# Antibody Fv substitutions against Lysinibacillus filamentous hemagglutinin

Target, filamentous hemagglutinin from Lysinibacillus: MDELANSGVKYNPNDVVAVTKNADGKIVWLENGNSQAGFNHILNHADEFATKGINQSQLPEFITKAVSEGKIVGYQGKGTGRPIYEINFNGQTQRVAITTGSNGFIVGANPVSIK

Starting Fv, numbered sequentially along each chain: VH: EVQLQESGPGLVQPSQSLSITCTVSGFSLNDVFVHWVRQSPGKGLEWLGVIDIEDDKNYNAAFISRLSISKDNSKSQVFFKMNSLQTNDTAIYFCVRIDIRTGLLLYWGQGTLVTVSA VL: DVLMTQTPLSLPVSLGDQASISCRSSQTLVNKYGNTFLEWYLQKPGQSPKLLIYKVSNRYSGVPDRFSGSGSGTDFTLKISRVEAADLGVYYCFQQYNSRFTFGGGTKLEIK

Modelled complex:
């Protein structure tokens, strides 16, 4: 919160769900968002995450840890598409593709199967 | 300055395909979602589909069998193609950039009129 | 799919009147977080649609306070407390529930 406020990035403080820094030290954050971007959008994948053992209440922590601590193991989509992060979470190796806007706004996330 | 401009064929015969190009300026397609909306006298505004920053597409179910949206980020262009046009597809077609954080349809092109007539 | 029904289709008014436009959805628009992504757009003659209201009741930047939105669940209302000539045009409600997007049929606000 304080780091985001000091960054000069435009955000709505009442909607912030989580804030972290990526591997490059840049601020990345998750807002409640809308149907197309942010946490409300990621919740469209809630059942997919639950199948992997990540429940809805854990998603903000999982996503921010993946961005800050995860290893990029590939990319989903065209070119250098969305990064696929790998982390250990709840004792399980998990992969998640995370889309971040150029300003650090977390746009979306979807689970990725290891096999 | 954010701008979107649609370029289409104007007149199309029934059963032919429609192709519209949306050329954008003042922003990068790498950072935005682009929606397509049409407006007809019979139905007003009608949402058609969206392409996101990762080239994933979501289409109106009524159009999914004949609609294709794509883009070329290096050319700053979004492409709309719809097959098997009929006279009730006559409309003004818009490309629309959203504000990604709010999901709001804030930046509309001027629209291009497409008339489907034998 | 979510259907959006607007009433009336045409709303004749005199300048200075209050106007009220209704939008009803075929299902609740409240998501798991209690948010409702329901918007109102105005399209003036010869122009592209412009945002007025988002999240049911929030005026977009620059929108006069004579515009107000209200409602919940399936029933939503746009009110104009004192109609001006600049307010004439077609009003559309728009919903974004679970990546489904639907405009209402439109309401033409016009002079009697």
């Amino acid at each position: 919160m304080d780091e985001l406020a000091n960054s000069g990035v435009k955000y709505n403080p009442n909607d912030v769900v989580a804030v972290t820094k990526n591997a490059d030290g840049k601020i990345v954050w998750l807002e409640n968002g809308n149907s197309q971007a942010g946490f409300n959008h990621i919740l469209n994948h809630a059942d997919e995450f639950a199948t992997k053992g990540i429940n809805q209440s854990q998603l903000p922590e999982f996503i921010t840890k993946a961005v800050s601590e995860g290893k990029i193991v590939g990319y989903q989509g065209k070119g250098t598409g969305r990064p696929i992060y790998e982390i250990n979470f709840n004792g399980q190796t998990q992969r998640v593709a995370i889309t971040t806007g150029s300003n650090g706004f977390i746009v979306g996330a979807n689970p990725v199967s290891i096999k | 300055e954010v701008q979107l401009q649609e370029s289409g064929p104007g007149l199309v015969q029934p059963s032919q395909s429609l192709s519209i190009t949306c050329t954008v300026s003042g922003f990068s397609l790498n950072d935005v979602f682009v929606h397509w909306v049409r407006q007809s006298p019979g139905k007003g505004l009608e949402w058609l589909g969206v392409i996101d920053i990762e080239d994933d597409k979501n289409y109106n179910a009524a159009f999914i069998s004949r609609l294709s949206i794509s883009k070329d980020n290096s050319k700053s262009q979004v492409f709309f193609k719809m097959n098997s046009l009929q006279t009730n597809d006559t409309a003004i077609y818009f490309c629309v950039r959203i504000d990604i954080r709010t999901g709001l349809l804030l930046y509309w092109g001027q629209g291009t009129l497409v008339t489907v007539s034998a | 799919d979510v259907l959006m029904t607007q009433t009336p289709l045409s709303l004749p008014v005199s300048l200075g009147d209050q106007a009220s436009i209704s939008c009803r959805s075929s299902q609740t628009l409240v998501n798991k977080y209690g948010n409702t992504f329901l918007e109102w757009y105005l399209q003036k003659p010869g122009q592209s649609p412009k945002l007025l209201i988002y999240k049911v009741s929030n005026r977009y930047s620059g929108v006069p306070d004579r515009f107000s939105g209200s409602g919940s669940g399936t029933d939503f209302t746009l009110k104009i407390s004192r109609v001006e000539a600049a307010d004439l045009g077609v009003y559309y409600c728009f919903q974004q529930y679970n990546s489904r997007f639907t405009f209402g049929g439109g309401t033409k606000l016009e002079i009697k």

All structures here are models, and every effect on binding is predicted from them rather than measured.

## Heavy-chain F33H and R101D

F33H in CDR-H1, paired with R101D in CDR-H3, leaves computed binding about unchanged. Heavy-chain F33 rests against target Q36 and V107; histidine keeps the Q36 contact and hydrogen-bonds to its backbone. Heavy-chain R101 forms a salt bridge with target E31, lies against Y11 and F105, and hydrogen-bonds to K10 and N34. The short aspartate only grazes target N34 and F105.

New packing by heavy-chain I53 and I100, against target V107 and F105 respectively, may offset these losses. The starting design remains the parent.

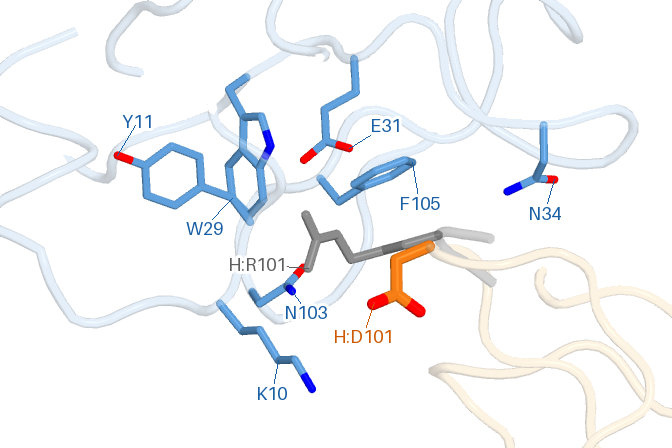
Heavy-chain R101D, with the old side chain in gray, the new one in orange, and target residues including K10, E31 and F105 in blue. In every panel, a dashed line is a polar contact in that particular model; the text follows the consensus of the predictions, so the two can differ.

## Heavy-chain R101H and G103F

Combining R101H and G103F in CDR-H3 brings a large predicted loss. The candidate cannot be placed reliably on the target, so its contacts are unknown. In the parent, the backbone of heavy-chain G103 hydrogen-bonds to target Q36. A phenyl ring may crowd that close approach, although the histidine could also contribute. Neither substitution is kept.

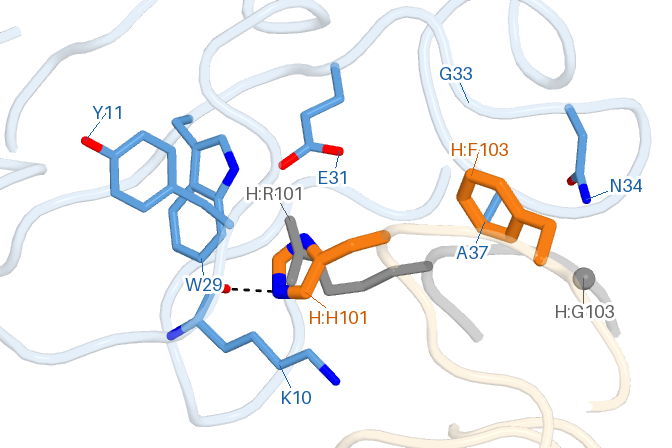
Heavy-chain R101H and G103F near target Y11, E31, N34 and A37.

## Heavy-chain R101M and T102S

With R101M and T102S in CDR-H3, the candidate is predicted to bind more tightly. Methionine gives up the salt bridge to target E31 but keeps the backbone hydrogen bond to N34 and settles against W29 and F105. A flexible, nonpolar side chain plausibly suits these aromatic rings better than a charged one.

Heavy-chain position 102 only brushes target N34 as either threonine or serine, so methionine is the likelier contributor, though the two are not separated. Heavy-chain F33 also gains contact with target A37, and heavy-chain I100 with target F105. This candidate becomes the parent.

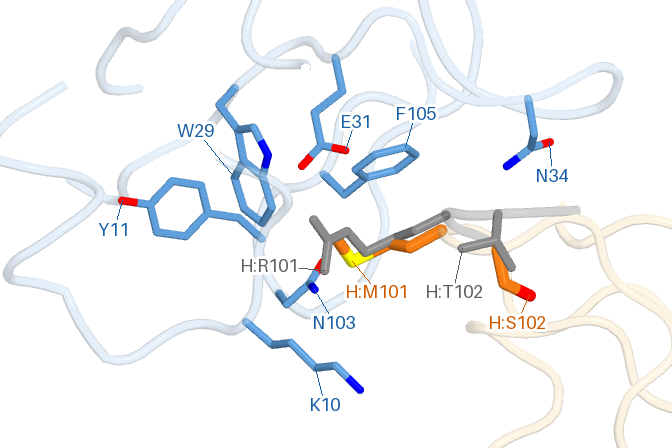
Heavy-chain R101M and T102S beside target W29, E31, N34 and F105.

## Heavy-chain I98V and light-chain S99D

Heavy-chain I98V and light-chain S99D together give a predicted gain. The first trims a CDR-H3 side chain at the edge of target Q36. The second puts a negative charge in CDR-L3 near target S35, H41 and N44. Both positions make only marginal contact before and after, while light-chain Y33 trades packing against target Q56 for N40. The contacts offer no clear explanation for the gain. Both substitutions carry forward.

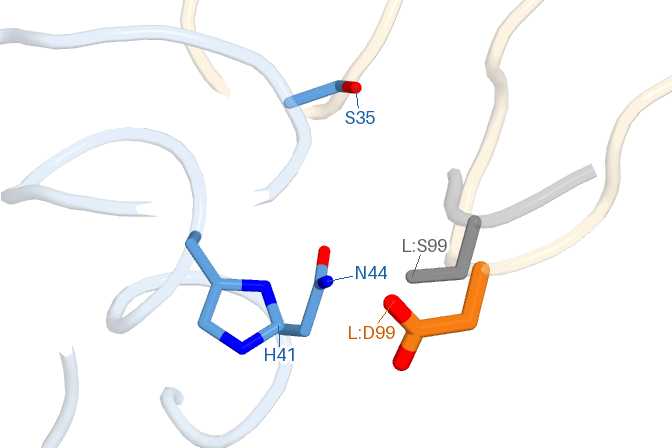
Light-chain S99D near target S35, H41 and N44.

## Heavy-chain D31H and light-chain F37Q

When heavy-chain D31H joins light-chain F37Q, computed binding goes down sharply. In CDR-L1, the F37 ring covers target N34, S35 and N40, whereas glutamine scarcely reaches N34. In CDR-H1, histidine still hydrogen-bonds to target S102 but loses the aspartate's packing and its bond to the S102 backbone. Both chains give up contact, and either loss could matter. The parent stays.

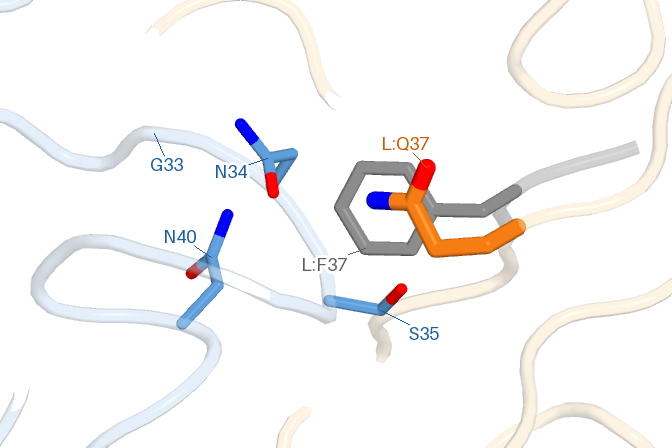
Light-chain F37Q with target G33, N34, S35 and N40.

## Heavy-chain F33L and light-chain N98T

The pairing of heavy-chain F33L with light-chain N98T is computed to be strongly unfavorable. Leucine still meets target Q36 but no longer reaches A37, suggesting that a branched side chain replaces the flat ring poorly. In CDR-L3, threonine loses the asparagine's faint contact with target N44. Light-chain Y33 and Q96 also stop packing against target N40 and S35, respectively. The pair is dropped.

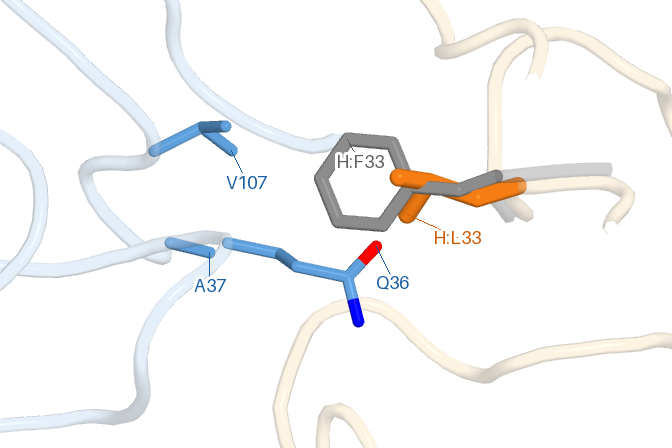
Heavy-chain F33L beside target Q36, A37 and V107.

## Heavy-chain F33D and S102N

Heavy-chain F33D and S102N yield a candidate predicted to bind much more weakly. Aspartate hardly contacts target Q36, where phenylalanine covers both Q36 and A37. Heavy-chain position 102 stays on the fringe of target N34. The likelier cause is the exchange of a ring for a small charged group, which is costly to strip of water. New contacts from heavy-chain I53 and light-chain Y33 apparently do not compensate, and the parent is retained.

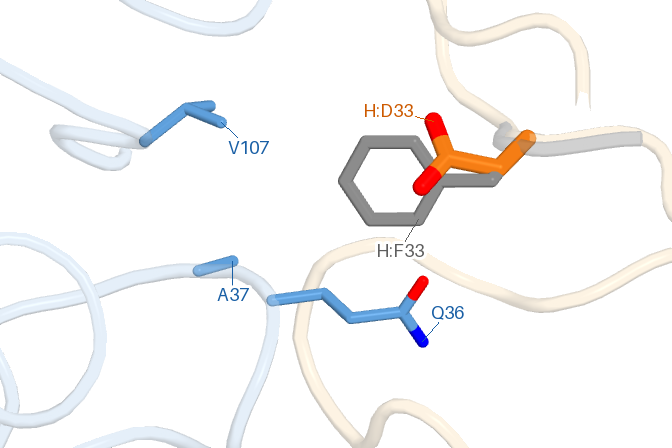
Heavy-chain F33D with target Q36, A37 and V107.

## Heavy-chain F33H and M101D

For heavy-chain F33H with M101D, the result is a predicted loss. Histidine again lies against target Q36 and bonds to its backbone. Aspartate forms a salt bridge with target K10 but gives up methionine's contact with F105.

The same two residues make little difference when the parent has arginine at heavy-chain 101. Their cost here fits the idea that methionine's nonpolar packing is worth more than a salt bridge, although the parents also differ elsewhere. Neither substitution carries forward.

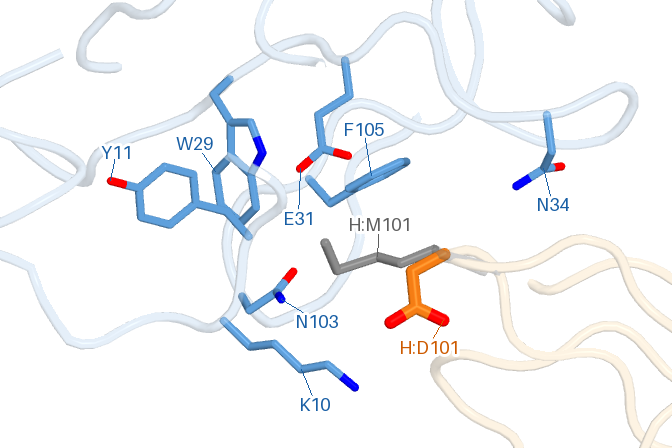
Heavy-chain M101D among target K10, W29, E31 and F105.

## Heavy-chain D56W and light-chain Y33T

Heavy-chain D56W plus light-chain Y33T is computed to be roughly neutral. In CDR-H2, tryptophan loses the salt bridge to target R82 and finds no lasting contact of its own. In CDR-L1, threonine keeps the tyrosine's contact with target L43 and replaces packing against N40 with a hydrogen bond. Neighboring light-chain K32 gains contact with target A46. Both sites may be tolerant, or opposing effects may cancel. The parent is unchanged.

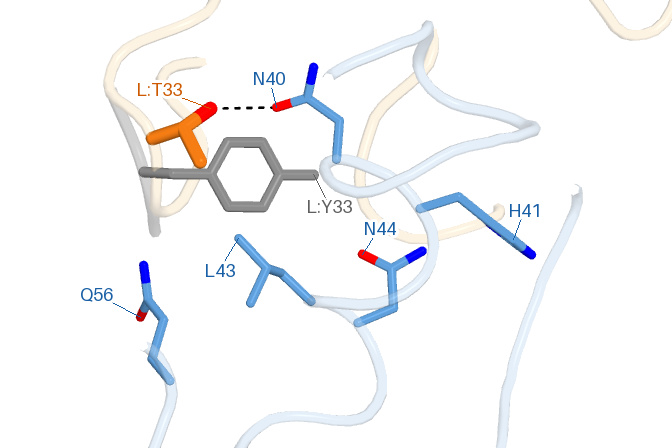
Light-chain Y33T near target N40, L43 and Q56.

## Heavy-chain I53N and G103S

Heavy-chain I53N and G103S produce a large predicted loss. The CDR-H2 isoleucine sits against target T99, while the polar asparagine only skims T99 and V107. Serine in CDR-H3 touches target N34, but the backbone hydrogen bond to Q36 disappears. Both candidates that replace this glycine fare poorly, which suggests little room for a side chain, though each carries another substitution. The parent stays.

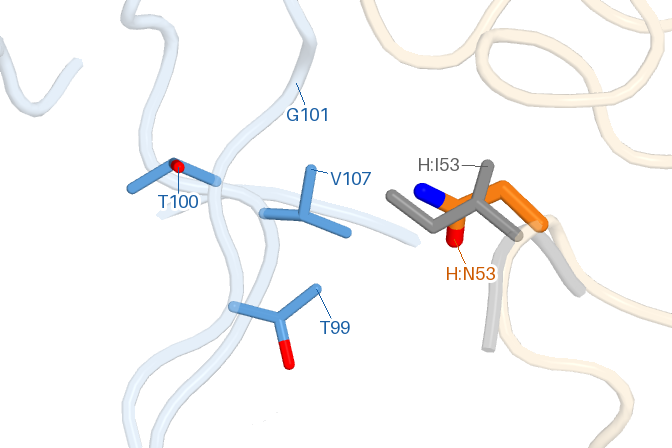
Heavy-chain I53N beside target T99, T100, G101 and V107.

## Heavy-chain M101D and light-chain F37N

With heavy-chain M101D and light-chain F37N, computed binding goes down steeply. No dependable model of the complex emerges, so only the parent's contacts can be read. There, methionine meets target F105 and phenylalanine spans target N34, S35 and N40. Short polar replacements probably weaken both patches at once. The candidate is set aside.

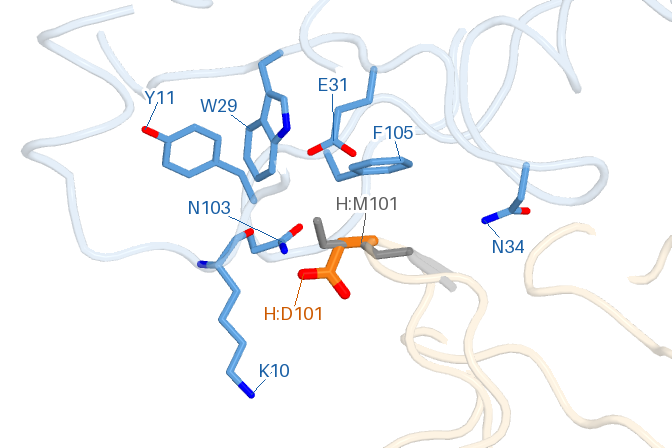
Heavy-chain M101D with target K10, Y11, W29 and F105.

## Heavy-chain K57T and light-chain K32R

The combination of heavy-chain K57T and light-chain K32R is computed to be favorable. In CDR-L1, arginine preserves the lysine's salt bridge to target D47 and adds packing against A46, plausibly because its flat guanidinium group offers more surface with the same charge. Light-chain Y33 meanwhile loses its packing against target N40. Position 57 in CDR-H2 has no consistent target contact as either residue, although an indirect contribution is possible. Both substitutions enter the parent.

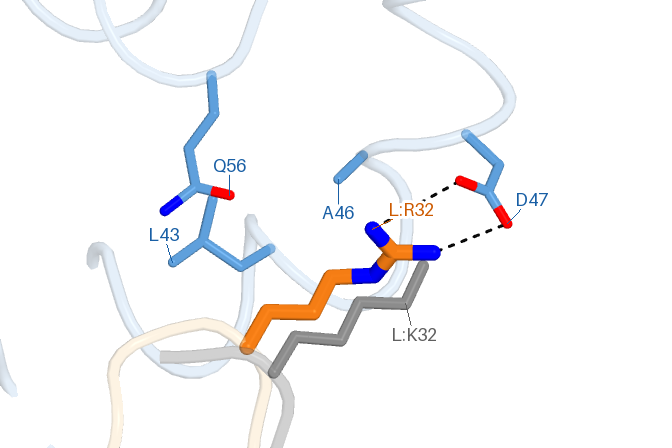
Light-chain K32R near target L43, A46, D47 and Q56.

## Light-chain R32G and F101H

Carrying light-chain R32G and F101H, the candidate is predicted to bind more weakly. Glycine makes a backbone hydrogen bond to target Q56 but has no side chain to reach D47 or A46. In CDR-L3, histidine lies against target Q36 as phenylalanine does, while nearby light-chain Q96 loses its hold on target S35. Either the missing arginine or the disturbance around target S35 could account for the loss. The parent is kept.

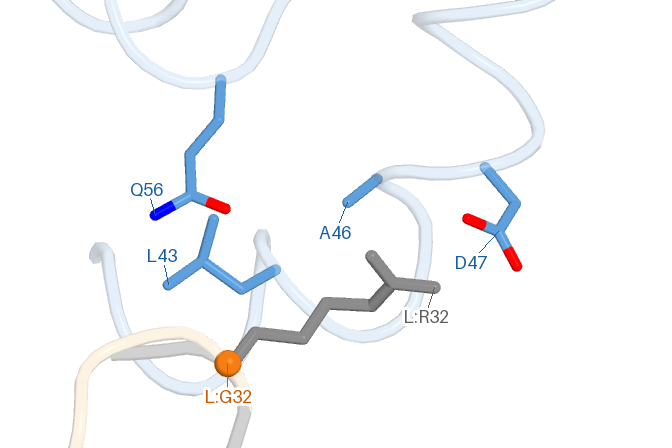
Light-chain R32G with target A46, D47 and Q56.

## Heavy-chain F33S and H35L

F33S and H35L, both in CDR-H1, lead to a large predicted loss. Serine hydrogen-bonds to target Q36 but lacks the ring's packing across Q36, A37 and V107. Leucine cannot make the histidine's hydrogen bond to target Q36, and the bond from heavy-chain G103 goes too. The pocket around this glutamine appears to loosen, outweighing new polar contacts from heavy-chain E54 to target R82 and T99. Neither substitution is adopted.

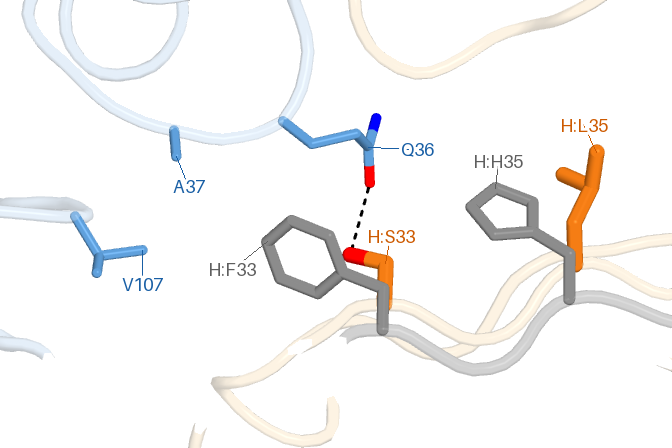
Heavy-chain F33S and H35L beside target Q36, A37 and V107.

## Final design

The best design is the candidate that adds heavy-chain K57T and light-chain K32R. It also carries heavy-chain I98V, R101M and T102S and light-chain S99D. It is predicted to bind much more tightly than the starting Fv, and its interface is modeled with confidence.

Final sequence: VH: EVQLQESGPGLVQPSQSLSITCTVSGFSLNDVFVHWVRQSPGKGLEWLGVIDIEDDTNYNAAFISRLSISKDNSKSQVFFKMNSLQTNDTAIYFCVRVDIMSGLLLYWGQGTLVTVSA VL: DVLMTQTPLSLPVSLGDQASISCRSSQTLVNRYGNTFLEWYLQKPGQSPKLLIYKVSNRYSGVPDRFSGSGSGTDFTLKISRVEAADLGVYYCFQQYNDRFTFGGGTKLEIK

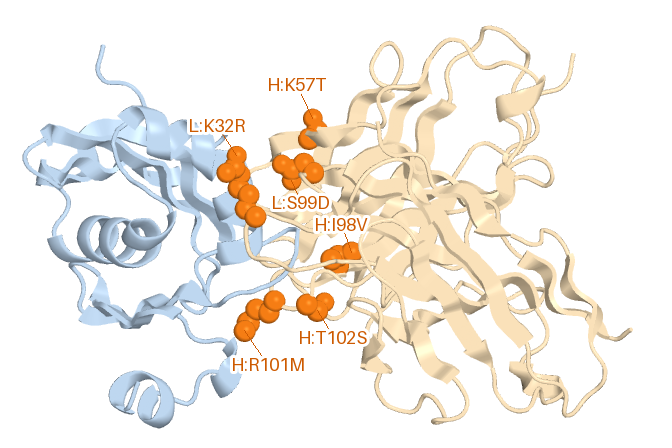
The final complex, with the target in pale blue, the Fv in pale orange, and side chains that differ from the start as orange spheres.

## What the target wants from a binder

The predictions favor a close enclosure of target Q36, with aromatic rings at heavy-chain 33 and light-chain 101 and hydrogen bonds from heavy-chain H35 and the backbone of heavy-chain G103. Nearby, they favor nonpolar packing: light-chain F37 across target N34, S35 and N40, heavy-chain I100 and M101 against target F105, and heavy-chain I53 against target T99. At light-chain 32, a long positive side chain, preferably arginine, suits target A46 and D47.

Because substitutions come in pairs, these individual preferences are inferences. The models disfavor nonaromatic residues at heavy-chain 33, polar amides at light-chain 37, and side chains added at heavy-chain 103. They also argue against giving up the packing at heavy-chain 33 or 101 merely to gain a hydrogen bond or salt bridge.